User: The target is a TlpA family protein disulfide reductase from a Gemmatimonadota bacterium, and the binder is a nanobody.

Target sequence: MNSLGQLQGKVVLLDFWATWCNPCVAKMPYVAEMYERYRDQGFIVIGLHAAYMADNLDDFVSQHDYAFPIALDTGETYRRYGLDSGGPIPHYILIDRDNRIALVNDLPTEDQIKALLQAGN

Starting design: QVQLQESGGGLVQAGGSLRLSCAASGSSLSNYNTGWYRQAPGKQRELLASIYNDGSTNYADSVKDRFTISRDNAKNTVYLQINSLKPEDTAVYYCNSIGSKDGEYAYMYWGQGTQVTVSS

A model of the two together, with the target as the first chain:
Amino acid sequence: MNSLGQLQGKVVLLDFWATWCNPCVAKMPYVAEMYERYRDQGFIVIGLHAAYMADNLDDFVSQHDYAFPIALDTGETYRRYGLDSGGPIPHYILIDRDNRIALVNDLPTEDQIKALLQAGN
Amino acid sequence: QVQLQESGGGLVQAGGSLRLSCAASGSSLSNYNTGWYRQAPGKQRELLASIYNDGSTNYADSVKDRFTISRDNAKNTVYLQINSLKPEDTAVYYCNSIGSKDGEYAYMYWGQGTQVTVSS
Repeated sequence: MNSLGQLQGKVVLLDFWATWCNPCVAKMPYVAEMYERYRDQGFIVIGLHAAYMADNLDDFVSQHDYAFPIALDTGETYRRYGLDSGGPIPHYILIDRDNRIALVNDLPTEDQIKALLQAGN
Repeated sequence: QVQLQESGGGLVQAGGSLRLSCAASGSSLSNYNTGWYRQAPGKQRELLASIYNDGSTNYADSVKDRFTISRDNAKNTVYLQINSLKPEDTAVYYCNSIGSKDGEYAYMYWGQGTQVTVSS
């Protein structure tokens, strides 16, 4: 669960993924590019690795230079946002500056991210 | 959809060995990553060994020199050879497989489990 005050006023992308999920991994360069492009405008990305078969996570993270934080989910965050741990993934949740869910499941387009960053300035 | 069935468990004396089998139907395991787990009563499910689609393997430190994971593609089965068994190895053993049927999403499939009981 994450309702920390450090997320208020930010546009947050929760990226539900795993090292064993090839379609997840294929999309991570795009997510990293969006993070780099918009991080100074209040865009935050949190990569949540699934709770199971995480034995390669540390090695994966050490071999990739993604600037956004990656954490191992214990299953609670998956359940809180309407998912069971272990899939189906990839799954994305885009949260606006007022802590409201704006988009569920689909990878957000750049225009969708920009629209939320411009709203509520 | 993949269906997994474990077998090969049973009662065994300490120091003994068993070969556990995870037989799959519905899809070939050669395209999937497969793991063996165990869960003792009141404890969390513990990863023991993994075999990836490219054939590479990984082991938990606690079992590294006693357990061996392997795959027989012709029988669509992943095995866990468990040697030098101790009473603390008593648990239900589960296999899982990770893969994608549609190329857009990944799913994790579990078997029903097989009981291993190690007597002193």

How does this design sit on the target?

Expert: Its CDR3 lies against several target loops. With each chain numbered sequentially, not by an antibody scheme, binder Ile98, Ala106 and Met108 gather around target Trp20, while binder Tyr105 and Tyr107 rest on target Pro88. The backbones of Ala106 and Met108 hydrogen-bond to those of target Ile89 and Gly86, respectively.

In CDR2, binder Tyr52 and Asn58 hydrogen-bond to target Asp55. From the framework, Tyr37 bonds to the backbone of target Met53, Leu47 meets target Asp55, and Trp110 lies against the target's own Tyr52. All structures and binding changes here are computed predictions, not measurements.

User: What does the candidate with S56N do?

Expert: It is predicted to leave the stability of the complex about the same. Neither serine nor asparagine at this CDR2 position keeps a contact with the target. Binder Tyr105 picks up packing against target Pro90, without evident benefit. The starting design remains the parent, the best design so far and the basis for each new candidate.

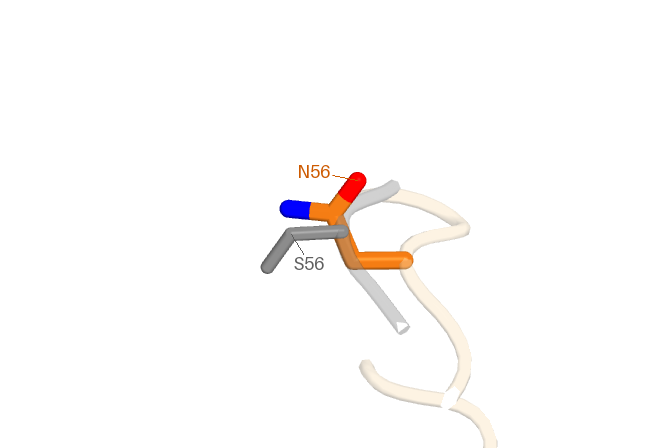
S56N, with the old side chain gray and the new one orange; target residues, blue in close-ups, are too distant to appear here. Throughout, dashed lines are the polar contacts of just the one model drawn; the text goes by what most predictions agree on, which may be fewer bonds.

User: What about Y107F, in CDR3?

Expert: This substitution is predicted to destabilize the complex. Tyr107 rests on target Pro88, and phenylalanine keeps the ring but drops the hydroxyl. That group may matter, but the candidate has no reliable modelled pose, so the contacts cannot say why.

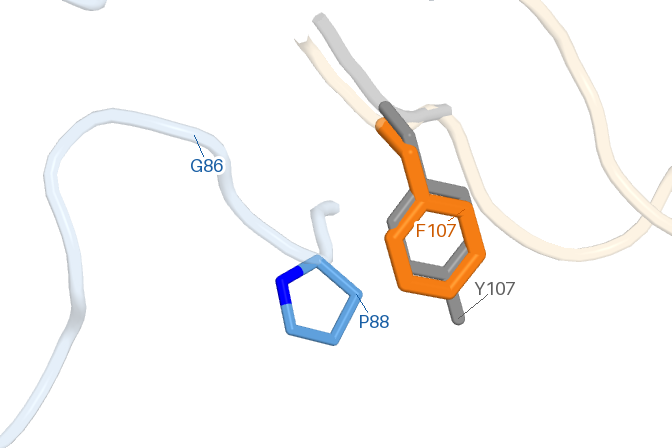
Y107F beside target Gly86 and Pro88.

User: And Y105L?

Expert: Leucine is also predicted to destabilize the complex. Binder Tyr105 both packs against target Pro88 and hydrogen-bonds to target Asn105. The new arrangement is uncertain, but leucine has neither a flat ring to lay against proline nor a hydroxyl for that bond.

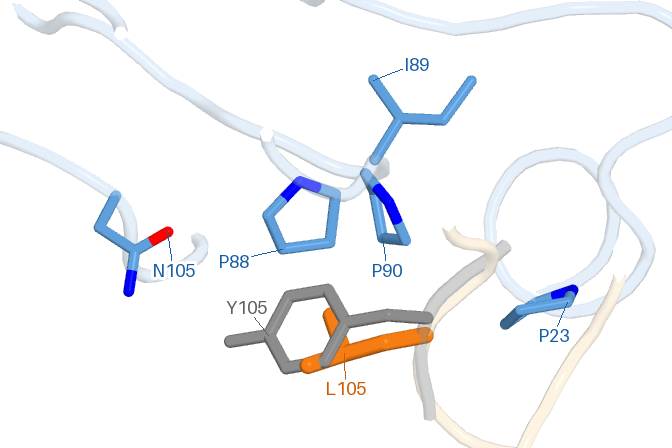
Y105L with target Pro88, Pro90 and Asn105.

User: How does Y105M compare?

Expert: It too is predicted to destabilize the complex relative to the parent. Methionine is longer and more flexible than leucine, yet this candidate cannot be placed with confidence either. Together they suggest that hydrophobicity alone does not replace tyrosine's ring packing and hydrogen bond.

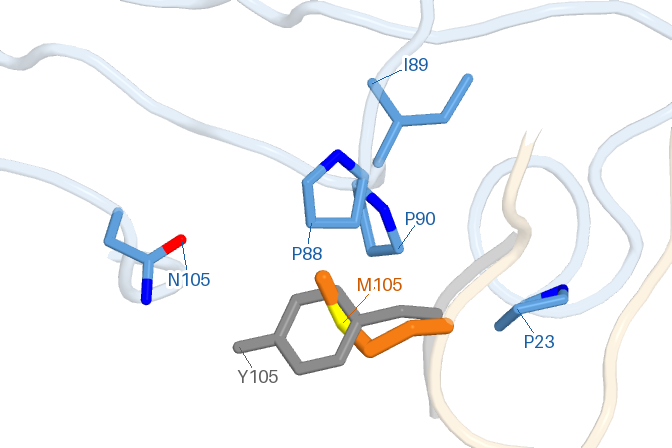
Y105M with target Pro88, Pro90 and Asn105.

User: What happens with S100E?

Expert: S100E is predicted to stabilize the complex. Ser100 in CDR3 has no lasting target contact, whereas glutamate hydrogen-bonds to and packs against target Asn22, in a helix. The longer side chain probably brings a hydrogen-bond acceptor within reach of that amide. Binder Arg45 also gains contact with target Tyr52. This candidate becomes the parent.

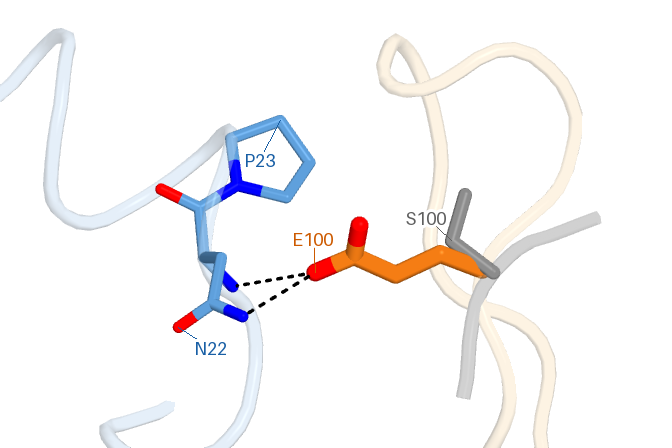
S100E next to target Asn22 and Pro23.

User: On that parent, what does M108S do?

Expert: It is predicted to destabilize the complex. Met108 lies against target Trp20 and Tyr52. Serine touches target Tyr52 and Gly86 but no longer Trp20, and binder Arg45 loses its contact. A small polar group likely covers these aromatic rings poorly.

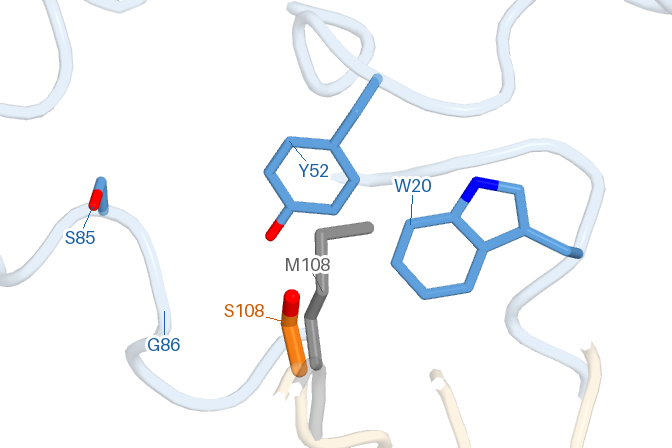
M108S among target Trp20, Tyr52, Ser85 and Gly86.

User: What about T34I, in CDR1?

Expert: Predicted stability hardly moves, and the parent stays. Threonine and isoleucine both only graze target Met53. The contact between binder Arg45 and target Tyr52 disappears here too, which suggests it contributes little.

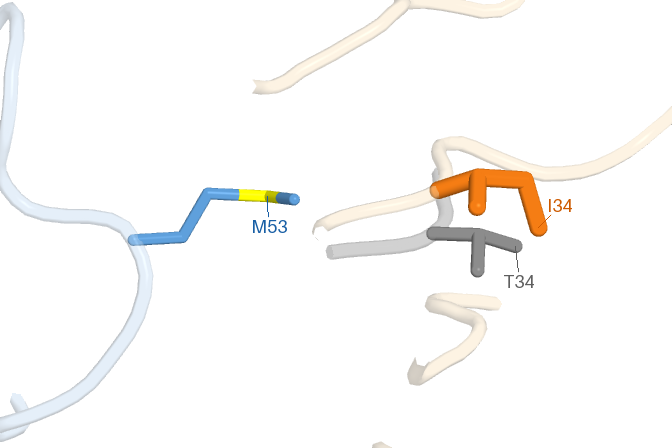
T34I near target Met53.

User: And A106K?

Expert: Lysine is predicted to destabilize the complex severely. Ala106 tucks against target Trp20 and Cys21 while its backbone pairs with target Ile89. No dependable pose emerges for the candidate, but a long, charged side chain plausibly cannot fit where the chains approach so closely.

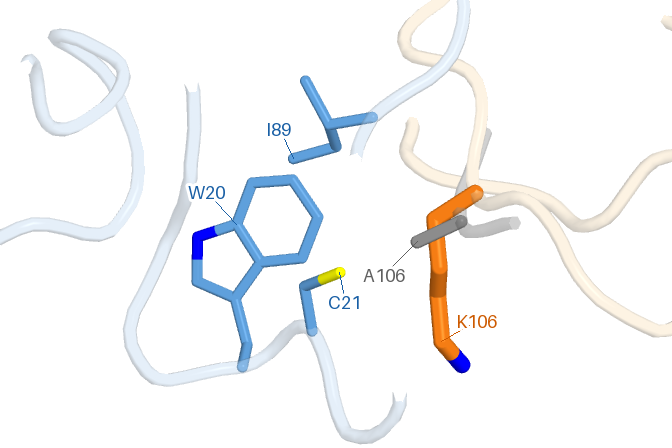
A106K with target Trp20, Cys21 and Ile89.

User: What does A106I do at the same spot?

Expert: It is likewise predicted to destabilize the complex by a large margin, and its geometry is uncertain. Isoleucine is uncharged, so size is the likelier shared problem. Extra bulk against target Trp20 and Cys21 could pry apart the backbone bond to Ile89.

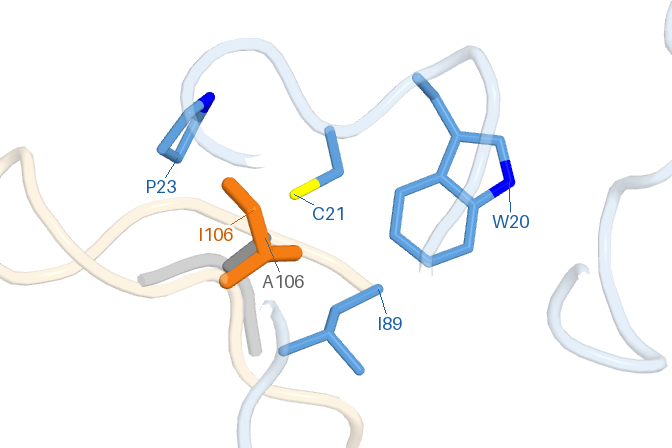
A106I with target Trp20, Cys21, Pro23 and Ile89.

User: How does I98L fare?

Expert: This swap is predicted to destabilize the complex. Ile98 in CDR3 sits against target Trp20 and Met53. Leucine has the same size but branches farther from the backbone, so shape may matter here, though there is no trustworthy pose to confirm it.

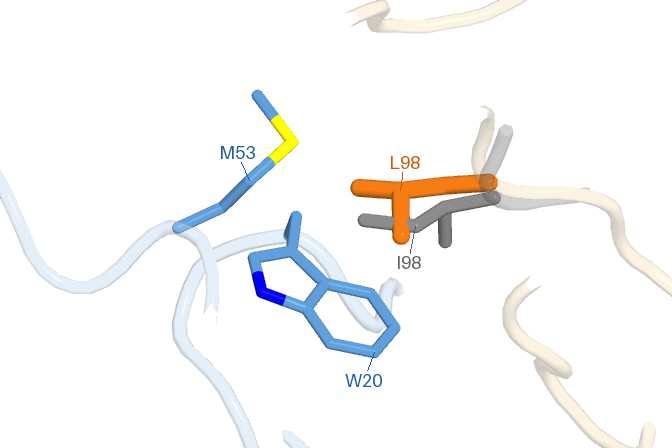
I98L beside target Trp20 and Met53.

User: Back in CDR2, what about N58K?

Expert: The complex is predicted to be about as stable as before. Asn58 hydrogen-bonds to target Asp55. Lysine packs against that residue, bonds to its backbone and to target Asn56, and forms a salt bridge with target Asp59. Binder Ser50 also gains a bond to Asp55. The cost of desolvating and ordering a flexible lysine may offset these additions, and the substitution is not kept.

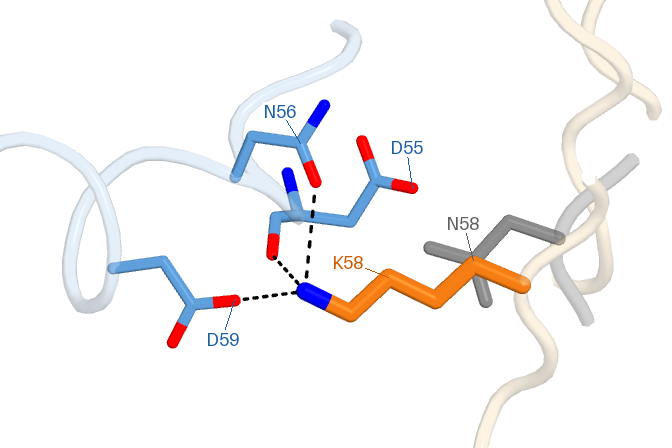
N58K with target Asp55, Asn56 and Asp59.

User: What does M108Q do?

Expert: Glutamine is predicted to destabilize the complex. It trades methionine's packing against target Trp20 and Tyr52 for contact with Gly86 alone. Since its length is close to methionine's, this result and serine's point to a need for nonpolar surface.

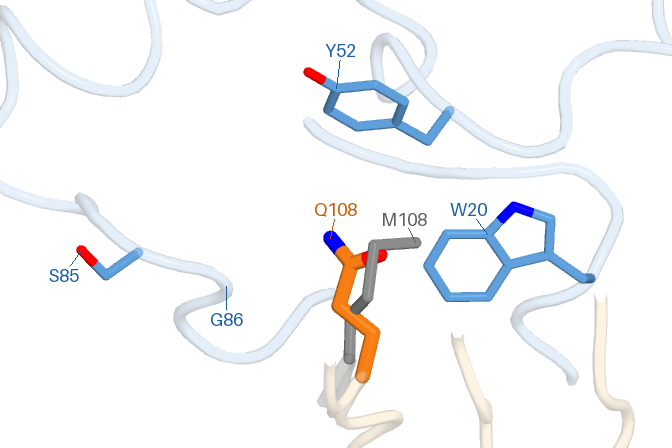
M108Q among target Trp20, Tyr52, Ser85 and Gly86.

User: And N33T?

Expert: It is predicted to have little effect on stability, so the parent is unchanged. Asn33 in CDR1 brushes target Trp20 and Met53, and threonine brushes only Met53. Such light contact probably leaves little to lose.

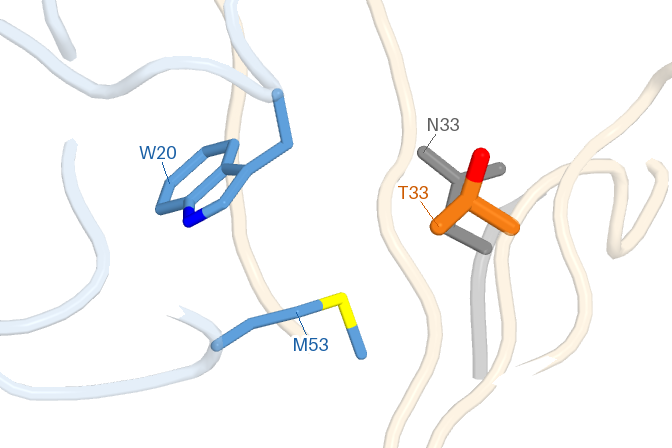
N33T near target Trp20 and Met53.

User: What happens with M108L?

Expert: M108L is predicted to stabilize the complex greatly. Leucine keeps the packing against target Trp20 and Tyr52 and extends it to Met53 and Gly86. It also makes the backbone hydrogen bond to Gly86, present in the starting design but absent from the parent. Elsewhere, binder Asn33 settles against target Met53 and binder Ser50 bonds to target Asp55, while the Arg45 contact goes.

Leucine is nonpolar, unlike serine and glutamine, and its branched shape probably fills this site more snugly than methionine does. The parent now carries S100E/M108L.

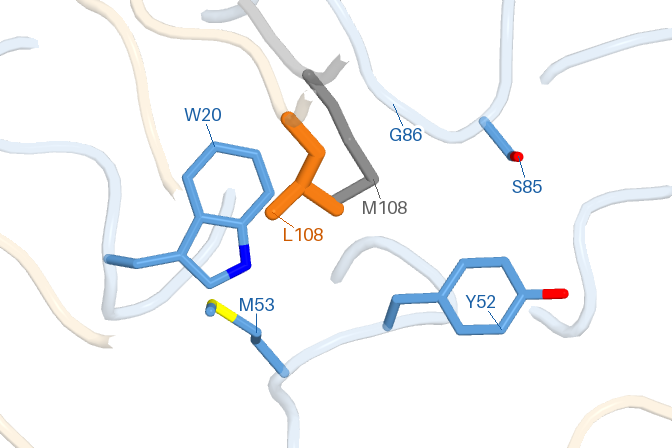
M108L among target Trp20, Tyr52, Met53 and Gly86.

User: What about K101P?

Expert: Proline is predicted to destabilize the complex. Neither residue at this CDR3 position holds a target contact, so the effect seems indirect. Binder Leu108 loses its packing against target Trp20 and Met53, and binder Ser50 loses its bond to target Asp55. Binder Tyr52 gains contact with Met53, and binder Glu100 gains packing and a bond to the backbone of target Asn22, apparently without compensating. Proline's restricted backbone may reshape the loop.

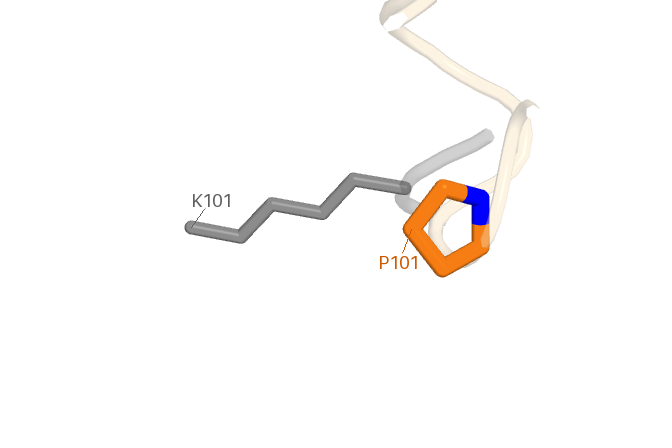
K101P, with no target residue near enough to be drawn.

User: How does T34Y fare?

Expert: This substitution is predicted to stabilize the complex. Tyrosine, like threonine, only skims target Met53, so its own contacts do not explain the gain. Binder Tyr52 now packs against Met53 and bonds to its backbone, and binder Asn58 packs against target Asp55, while binder Asn33 and Ile98 lose their packing with Met53. The large ring may shift neighboring side chains in a way isoleucine does not. The parent becomes T34Y/S100E/M108L.

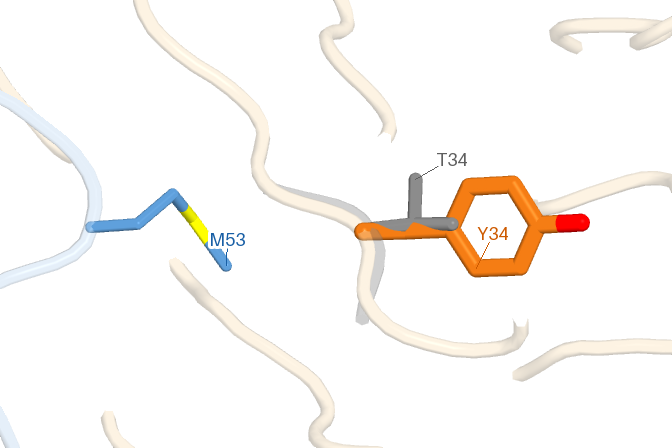
T34Y near target Met53.

User: And T57I?

Expert: No appreciable change in stability is predicted. Neither side chain at this CDR2 position steadily engages the target. Neighboring Asn58 adds a hydrogen bond to target Asn56, but the parent stays.

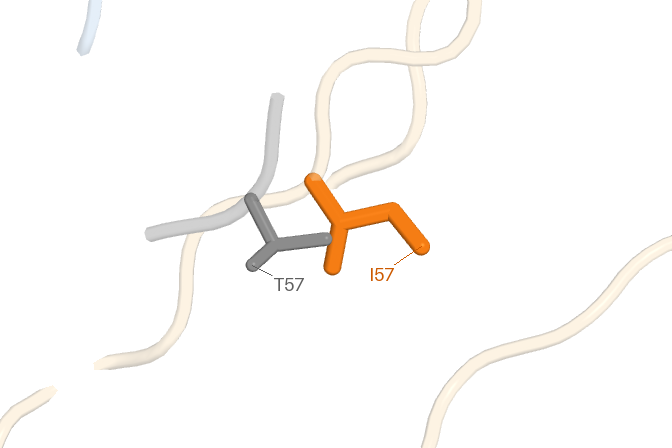
T57I, with no target residue close enough to show.

User: What does Y52W do in the binder's CDR2?

Expert: It is predicted to leave the complex about equally stable and is not carried forward. Tryptophan keeps the packing against target Met53, Asp55 and Asn56 and the hydrogen bond to Asp55. It reaches target Trp20 but gives up the bond to the Met53 backbone. Binder Asn58 gains a bond to target Asn56, while binder Glu100 loses packing against target Asn22. The gains and losses seem to cancel.

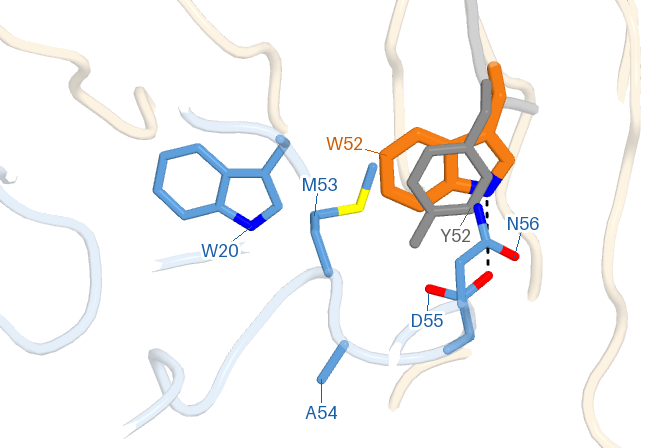
Y52W with target Trp20, Met53, Asp55 and Asn56.

User: Which design is best overall, and what does this target want from a binder?

Expert: The best of the series carries T34Y/S100E/M108L, which together are predicted to stabilize the complex greatly relative to the start, with a confidently modelled interface.

Final design: QVQLQESGGGLVQAGGSLRLSCAASGSSLSNYNYGWYRQAPGKQRELLASIYNDGSTNYADSVKDRFTISRDNAKNTVYLQINSLKPEDTAVYYCNSIGEKDGEYAYLYWGQGTQVTVSS

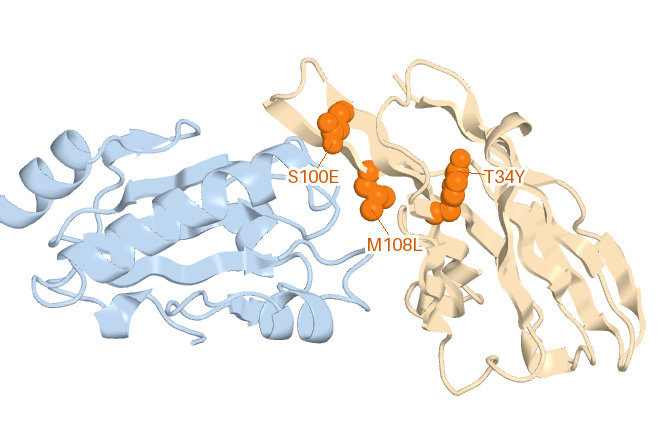
The whole final complex, with the target pale blue, the binder pale orange and the side chains that differ from the start as orange spheres.

The predictions favor a closely fitted, nonpolar CDR3 surface around target Trp20: isoleucine at binder position 98, a small alanine at 106 and leucine at 108, with backbone hydrogen bonds to target Ile89 and Gly86. They favor tyrosines at binder positions 105 and 107 against target Pro88, and glutamate at 100 to reach target Asn22.

Along target Tyr52 to Asn56, the modelled interface combines packing from binder Leu47 and Trp110 with hydrogen bonds from binder Tyr37, Ser50, Tyr52 and Asn58. This side appears more tolerant, accepting tryptophan at binder position 52 or lysine at 58, and tyrosine at 34 seems to help indirectly.

The predictions disfavor bulk at binder position 106 most strongly. They also argue against polar side chains at 108, nonaromatic ones at 105, phenylalanine at 107, leucine at 98 and proline at 101.